# Mutating a nanobody against DNA repair protein RecO

Target, RecO: MSQSERLQAIVLRRTDYGEADRILHLLTSAGRRNVIAKGVRREKSKLAGGIELFALCDVVVRRGRGELGILTSAQLQQFYRHILDSYERMQFGYEMLKLVNRASEQVDEPAWFSVAQQVLAQLNHVNVEQKLIETWFYLQYAGLLGDELNLRTDVAAHALSPDKTYMYDSTEKGLRPAEQGDLSADALKLLRLIQAKPLANVAQIGGITEVLSACWLVARQHAAV

Starting nanobody, numbered sequentially along the chain: EVQLVESGGGLVQPGRSLTLSCAASGFTVSNYLMGWYRQAPGKQRELVAAIADGFTYYADSVKGRFTISRDNAKNSIYLQMNSLRPEDTALYYCARHGDAASEDRIVWGQGTQVTVSS

Folding the sequences together gives this model.
Amino acid sequence: MSQSERLQAIVLRRTDYGEADRILHLLTSAGRRNVIAKGVRREKSKLAGGIELFALCDVVVRRGRGELGILTSAQLQQFYRHILDSYERMQFGYEMLKLVNRASEQVDEPAWFSVAQQVLAQLNHVNVEQKLIETWFYLQYAGLLGDELNLRTDVAAHALSPDKTYMYDSTEKGLRPAEQGDLSADALKLLRLIQAKPLANVAQIGGITEVLSACWLVARQHAAV
Amino acid sequence: EVQLVESGGGLVQPGRSLTLSCAASGFTVSNYLMGWYRQAPGKQRELVAAIADGFTYYADSVKGRFTISRDNAKNSIYLQMNSLRPEDTALYYCARHGDAASEDRIVWGQGTQVTVSS
Repeated sequence: MSQSERLQAIVLRRTDYGEADRILHLLTSAGRRNVIAKGVRREKSKLAGGIELFALCDVVVRRGRGELGILTSAQLQQFYRHILDSYERMQFGYEMLKLVNRASEQVDEPAWFSVAQQVLAQLNHVNVEQKLIETWFYLQYAGLLGDELNLRTDVAAHALSPDKTYMYDSTEKGLRPAEQGDLSADALKLLRLIQAKPLANVAQIGGITEVLSACWLVARQHAAV
Repeated sequence: EVQLVESGGGLVQPGRSLTLSCAASGFTVSNYLMGWYRQAPGKQRELVAAIADGFTYYADSVKGRFTISRDNAKNSIYLQMNSLRPEDTALYYCARHGDAASEDRIVWGQGTQVTVSS
């Protein structure tokens, strides 16, 4: 009967198509959708202004004959404007969306939309520490690709101990005990909280200055980015 | 080659107006989120205004005074700056923002100086 879907979407890419149309690569609440926005480049288009970078959009997509759907409605729900106020935040926003675009082509999971939306929302809050956002993203990214960081046992399958320090082992993709390792008990506690909680909750964690850089480095190394 | 060339800067008195222009080559401006940034001495670049299809954004400090516009036929963007203040003094850059699905990075012009002084 109906093949129309009402979805929330983040635009990953848009490209001119023909004389008046665009192809849009959308990351939606129900997975990826590639759609044509017919007539969107004409001055009278009802679709113009409803789709933008660093924004959350409400869209209606109808199935086409092939892999390409048809965008029938678009309304801008939220523009994360404060991302554009910081070059560093803007750069991470682009990099995050690039990584998600590639990963979601491999593993088309609705969770990619939730991850991207959470990152954009928190990048839009100027007081939230960017390394904290990045650490959270790298851990979620690895997990969604099937390679969640093991924060319960070390590379030899022994439980992690608060009496030891650890370092990341890139060959074994896990933690190993190290005399004077850069991951303290506090760093491990922070990593567990970051990995387990929604980003908005993580953004409220205080007292992290001394361990955040070590957590960030491990998360980035584990994500292999 | 992708290039952005700004023009229209100068020395003006407070309360006066200027129009900045940015001519783009090597890409189509309507495919990108385009912006104007500025950099005062000793400060980081900050976004002033941005434009895409059906969408404009302005920093709070310039809202109501500045207007960004685009002419797709000339492949150019403009910044109309009204009611200029001394704190608007800066080097103004045109920018093409990147595209998440490609290797495209933010591209900068060389800048045009705006000085607002009595």

Every structure and binding outcome described here comes from computational prediction, not from measurement.

## S30R

The mutation modeled here is S30R, and it appears to enhance binding. In CDR1, serine offers only a backbone hydrogen bond to target R22. Arginine instead hydrogen-bonds to the backbone of the target's V40–E43 loop and rests against E43. Its longer reach plausibly helps in this background, and the variant becomes the incumbent, the design on which further mutations are made.

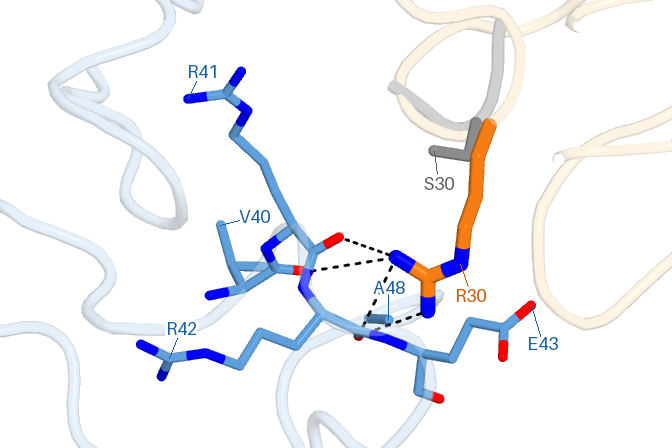
S30R beside target V40, R41, R42 and E43, with the old side chain overlaid in gray, the new one in orange and target residues in blue. Each close-up shows one of several predicted models, with close polar atoms joined by dashes; the description keeps to bonds found in a majority of the models.

## Y57F

With Y57F, predicted binding stays about where it was. Removing this CDR2 hydroxyl costs a hydrogen bond to target D85, while the ring keeps target R81 and adds F79 and L84. The changes may offset each other, and the incumbent keeps Y57.

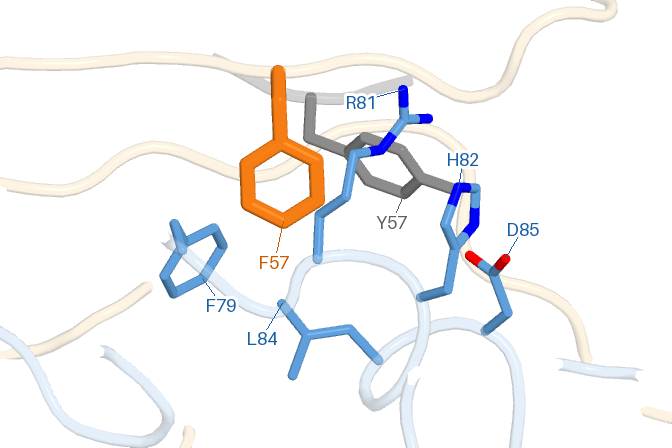
Y57F among target F79, R81, L84 and D85.

## L33F+Y57L

Introduced into the incumbent, L33F+Y57L produces a predicted loss in binding. In CDR1, F33 retains target F79 but trades E52 for L84. Binder L57 touches target F79 and gives up R81 and D85. Either exchange could be responsible, and neither is kept.

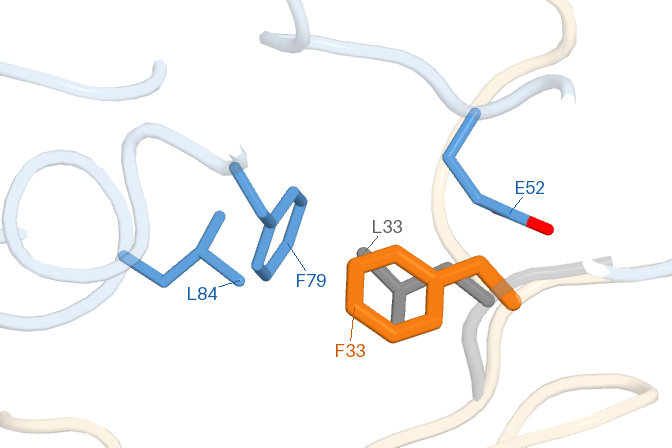
L33F beside target E52, F79 and L84.

## D53S+A100P

When D53S+A100P is modeled, binding appears to strengthen. CDR2 position 53 lies against target A48 before and after. In CDR3, A100 touches only target L97, whereas proline nestles among L12, L53, Y94 and L97. Filling this hydrophobic pocket is a likely benefit, although the serine may contribute too. Both mutations enter the incumbent.

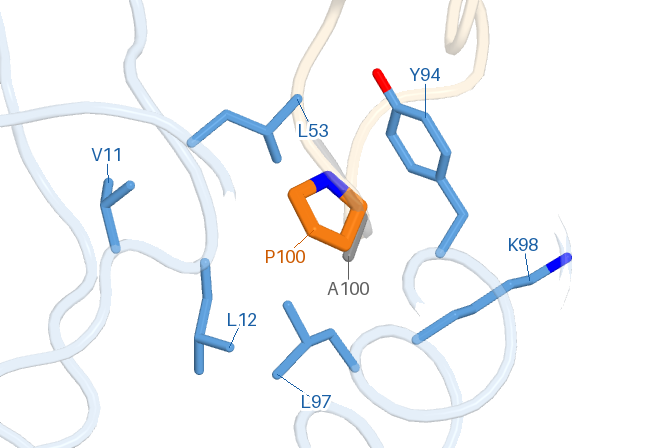
A100P among target L12, L53, Y94 and L97.

## P100I

As for P100I, computed binding gets much worse. Isoleucine holds target L12 and L97 but loses L53 and Y94, and neighboring binder residues D99 and A101 lose hydrogen bonds to the target backbone. Hydrophobicity alone seems insufficient: the proline ring probably both fits the pocket and shapes the loop. P100 stays.

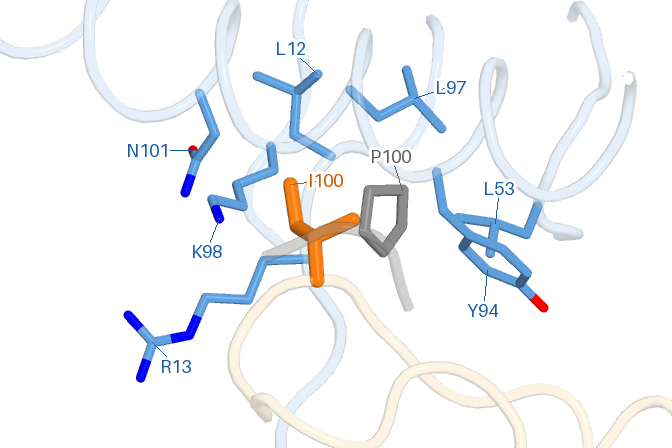
P100I among target L12, L53, Y94 and L97.

## A101N+R105F

Placed in CDR3, A101N+R105F lowers predicted binding. The asparagine still bonds to the backbone of target L12 and adds a hydrogen bond to target N101. Binder F105 stays against target Y94 but lacks arginine's salt bridge to E95 and hydrogen bond to the Q91 backbone. Those polar losses may matter, though the mutations are not separated. The incumbent stands.

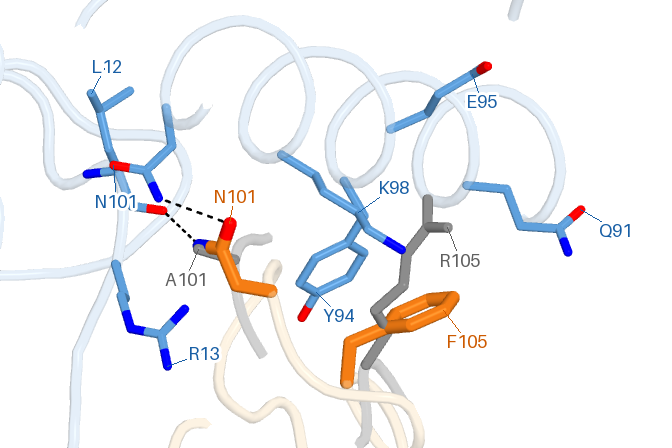
A101N+R105F near target L12, Q91, Y94, E95 and N101.

## R30S+P100A

Modeling R30S+P100A suggests severely impaired binding. Binder S30 lets go of target E43 and finds no stable partner, while A100 retains only L97 of the target pocket. Both reversions remove contacts, so this variant cannot apportion the loss. Neither is adopted.

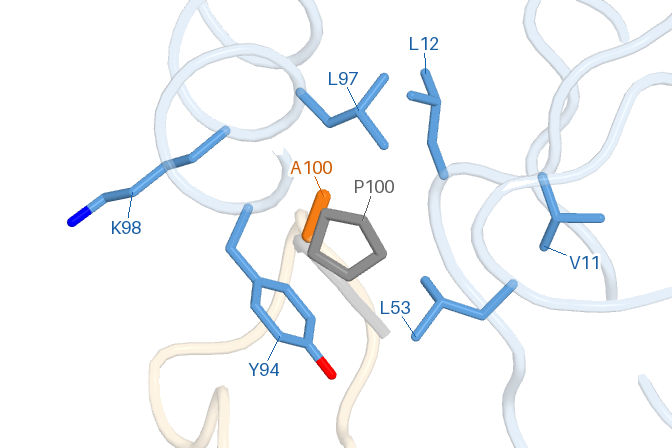
P100A among target L12, L53, Y94 and L97.

## N31D+P100A

With N31D+P100A, predicted binding declines. In CDR1, D31 turns a packing contact with target R41 into a salt bridge, but also brings its negative charge near target D16. Binder A100 loses target L12 and L53. An underfilled pocket, charge repulsion or both could explain the result, and the incumbent is unchanged.

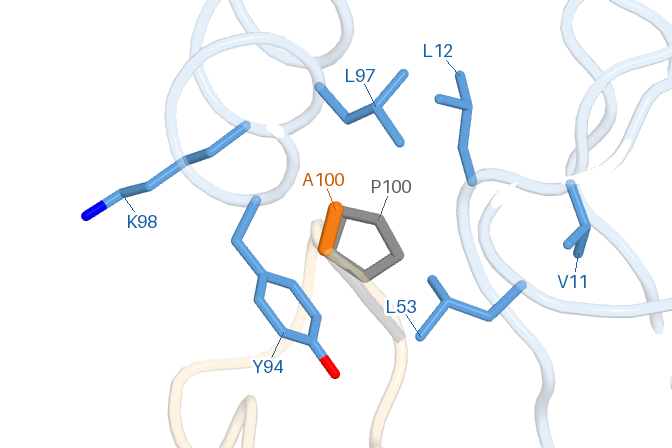
P100A with target L12, L53, Y94 and L97 around it.

## A101F+R105P

Added to the incumbent, A101F+R105P produces a large computed loss in binding. Binder F101 reaches target K98 but forfeits the main-chain hydrogen bond with L12. Binder P105, with neither a charge nor a backbone NH, still touches target Y94 but loses the E95 salt bridge and the hydrogen bonds to Q91 and Y94. The pair probably undermines the polar anchoring of CDR3 and is discarded.

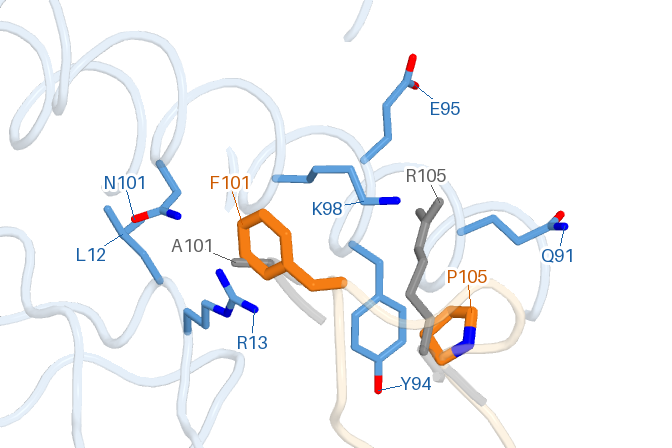
A101F+R105P near target L12, Q91, Y94, E95 and K98.

## Y57Q

The model of Y57Q points to weaker binding. Glutamine contacts target F79 and R81, without tyrosine's hydrogen bond to D85. Phenylalanine lacks that bond too, at no evident cost, so this site seems to prefer an aromatic ring to a flexible polar chain. The incumbent retains Y57.

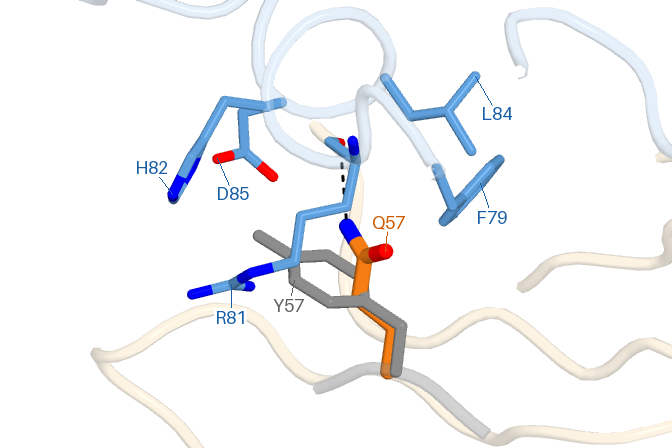
Y57Q beside target F79, R81 and D85.

## S102W+R105Y

In the case of S102W+R105Y, binding is predicted to worsen. In CDR3, S102 only grazes target R13, and tryptophan makes no lasting contact despite its size. Binder Y105 rests on target Y94 but loses E95 and Q91, while P100 slips away from target L12. The pair is dropped. Each replacement of binder R105 accompanies a loss, suggesting that its polar bonds matter, although none is tested alone.

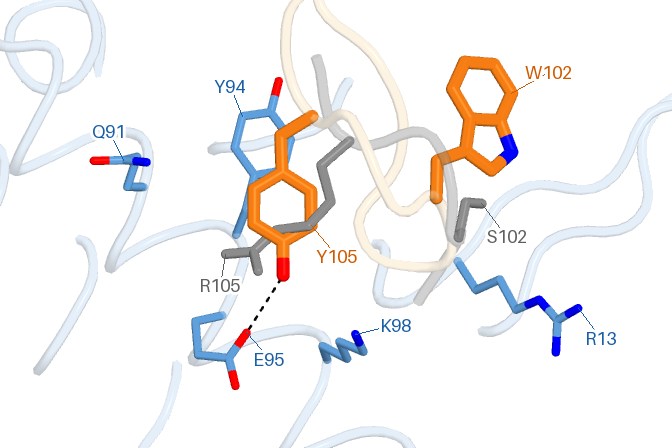
S102W+R105Y near target R13, Q91, Y94 and E95.

## R30S

Introduced alone, R30S produces essentially no net change in predicted binding. Serine again loses target E43, so the contacts do not explain why arginine helps the starting design yet seems dispensable here. The result does implicate P100A, alone or in combination, in the large loss from R30S+P100A. The incumbent keeps R30.

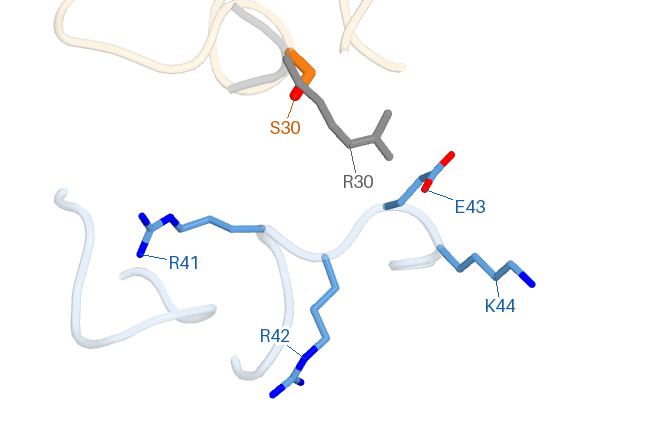
R30S beside target R41, R42, E43 and K44.

## Y32F+S53D

As modeled, Y32F+S53D appears to impair binding. Either ring at CDR1 position 32 merely brushes target R22, and either residue at binder position 53 meets target A48, so the contacts offer no explanation. A charged aspartate might be costly to bury there, but that remains conjecture. Neither mutation is retained.

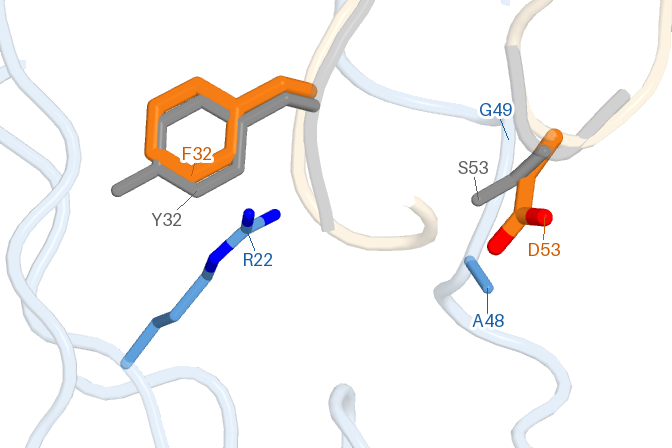
Y32F+S53D near target R22, A48 and G49.

## I106R

With I106R, predicted binding falls sharply. This CDR3 isoleucine lies against M90 and Y94 on a target helix, a largely nonpolar surface that probably accommodates a charge poorly. The variant cannot be placed reliably on the target, so its new contacts are unknown. I106 stays.

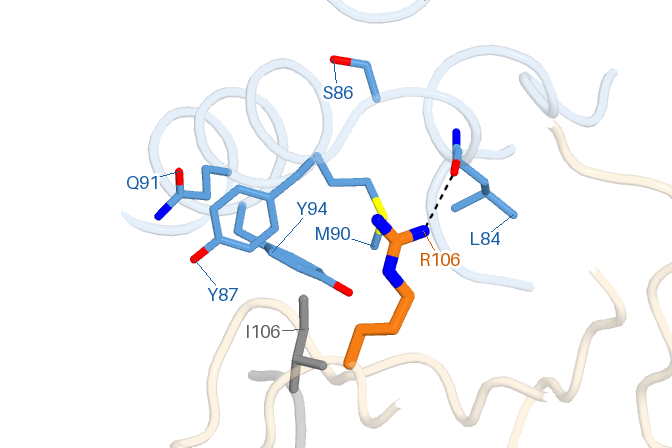
I106R with target Y87, M90, Q91 and Y94.

## A52H

Built into CDR2, A52H causes a large drop in computed binding. Alanine scarcely reaches target E52, whereas histidine hydrogen-bonds to it and also touches F79. Elsewhere, binder F55, D99 and Q44 lose contacts with target E52, R13 and E88, respectively. The larger side chain may disturb the wider fit despite its local gains, and it is not kept.

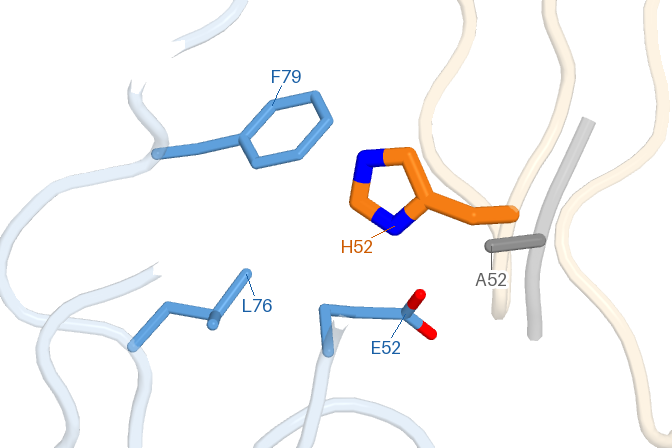
A52H beside target E52, L76 and F79.

## Y32D+Y57F

The pair modeled here is Y32D+Y57F, and it appears to enhance binding. Binder D32 replaces a glancing contact with a salt bridge to target R22. Binder F57 again exchanges the bond to target D85 for packing across F79, R81 and L84. Because Y57F alone is neutral in an earlier background, the salt bridge is the likelier source of the gain, though the two may cooperate. Both join the incumbent.

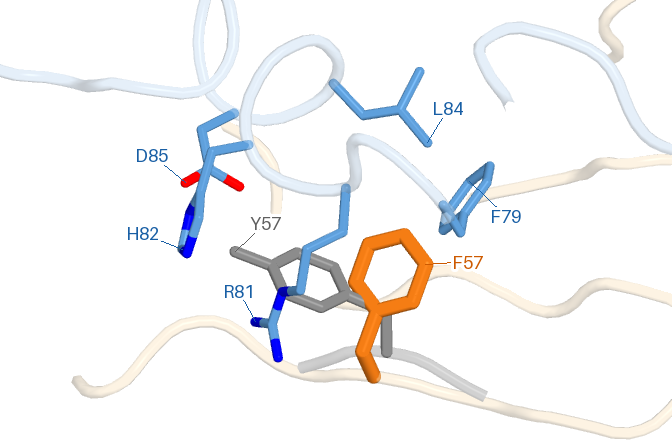
Y57F against target F79, R81, L84 and D85.

## S30R+Y32D+D53S+Y57F+A100P

The best design overall combines these mutations: EVQLVESGGGLVQPGRSLTLSCAASGFTVRNDLMGWYRQAPGKQRELVAAIASGFTFYADSVKGRFTISRDNAKNSIYLQMNSLRPEDTALYYCARHGDPASEDRIVWGQGTQVTVSS

It is predicted to bind far better than the starting nanobody, and its interface is modeled with confidence.

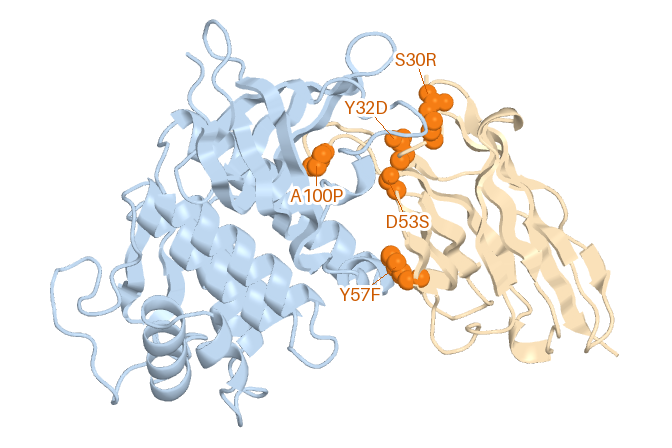
The whole complex, with RecO in pale blue, the nanobody in pale orange and the side chains that differ from the start as orange spheres.

Against RecO, the predictions favor a CDR3 that combines close nonpolar fit with polar anchors. Proline at binder position 100 suits the target's L12, L53, Y94 and L97 pocket, isoleucine at 106 covers target M90, and arginine at 105 pairs with target E95. In CDR2, they favor an aromatic ring at 57 near target F79 and R81, alanine at 52 and, less certainly, serine at 53. In CDR1, aspartate at 32 complements target R22, while the value of arginine at 30 depends on the background.

The predictions argue against isoleucine or alanine at binder position 100, arginine at 106, glutamine at 57 and the bulk of histidine at 52. Paired mutations also caution against enlarging binder A101 or replacing R105, even where the new side chains find contacts of their own.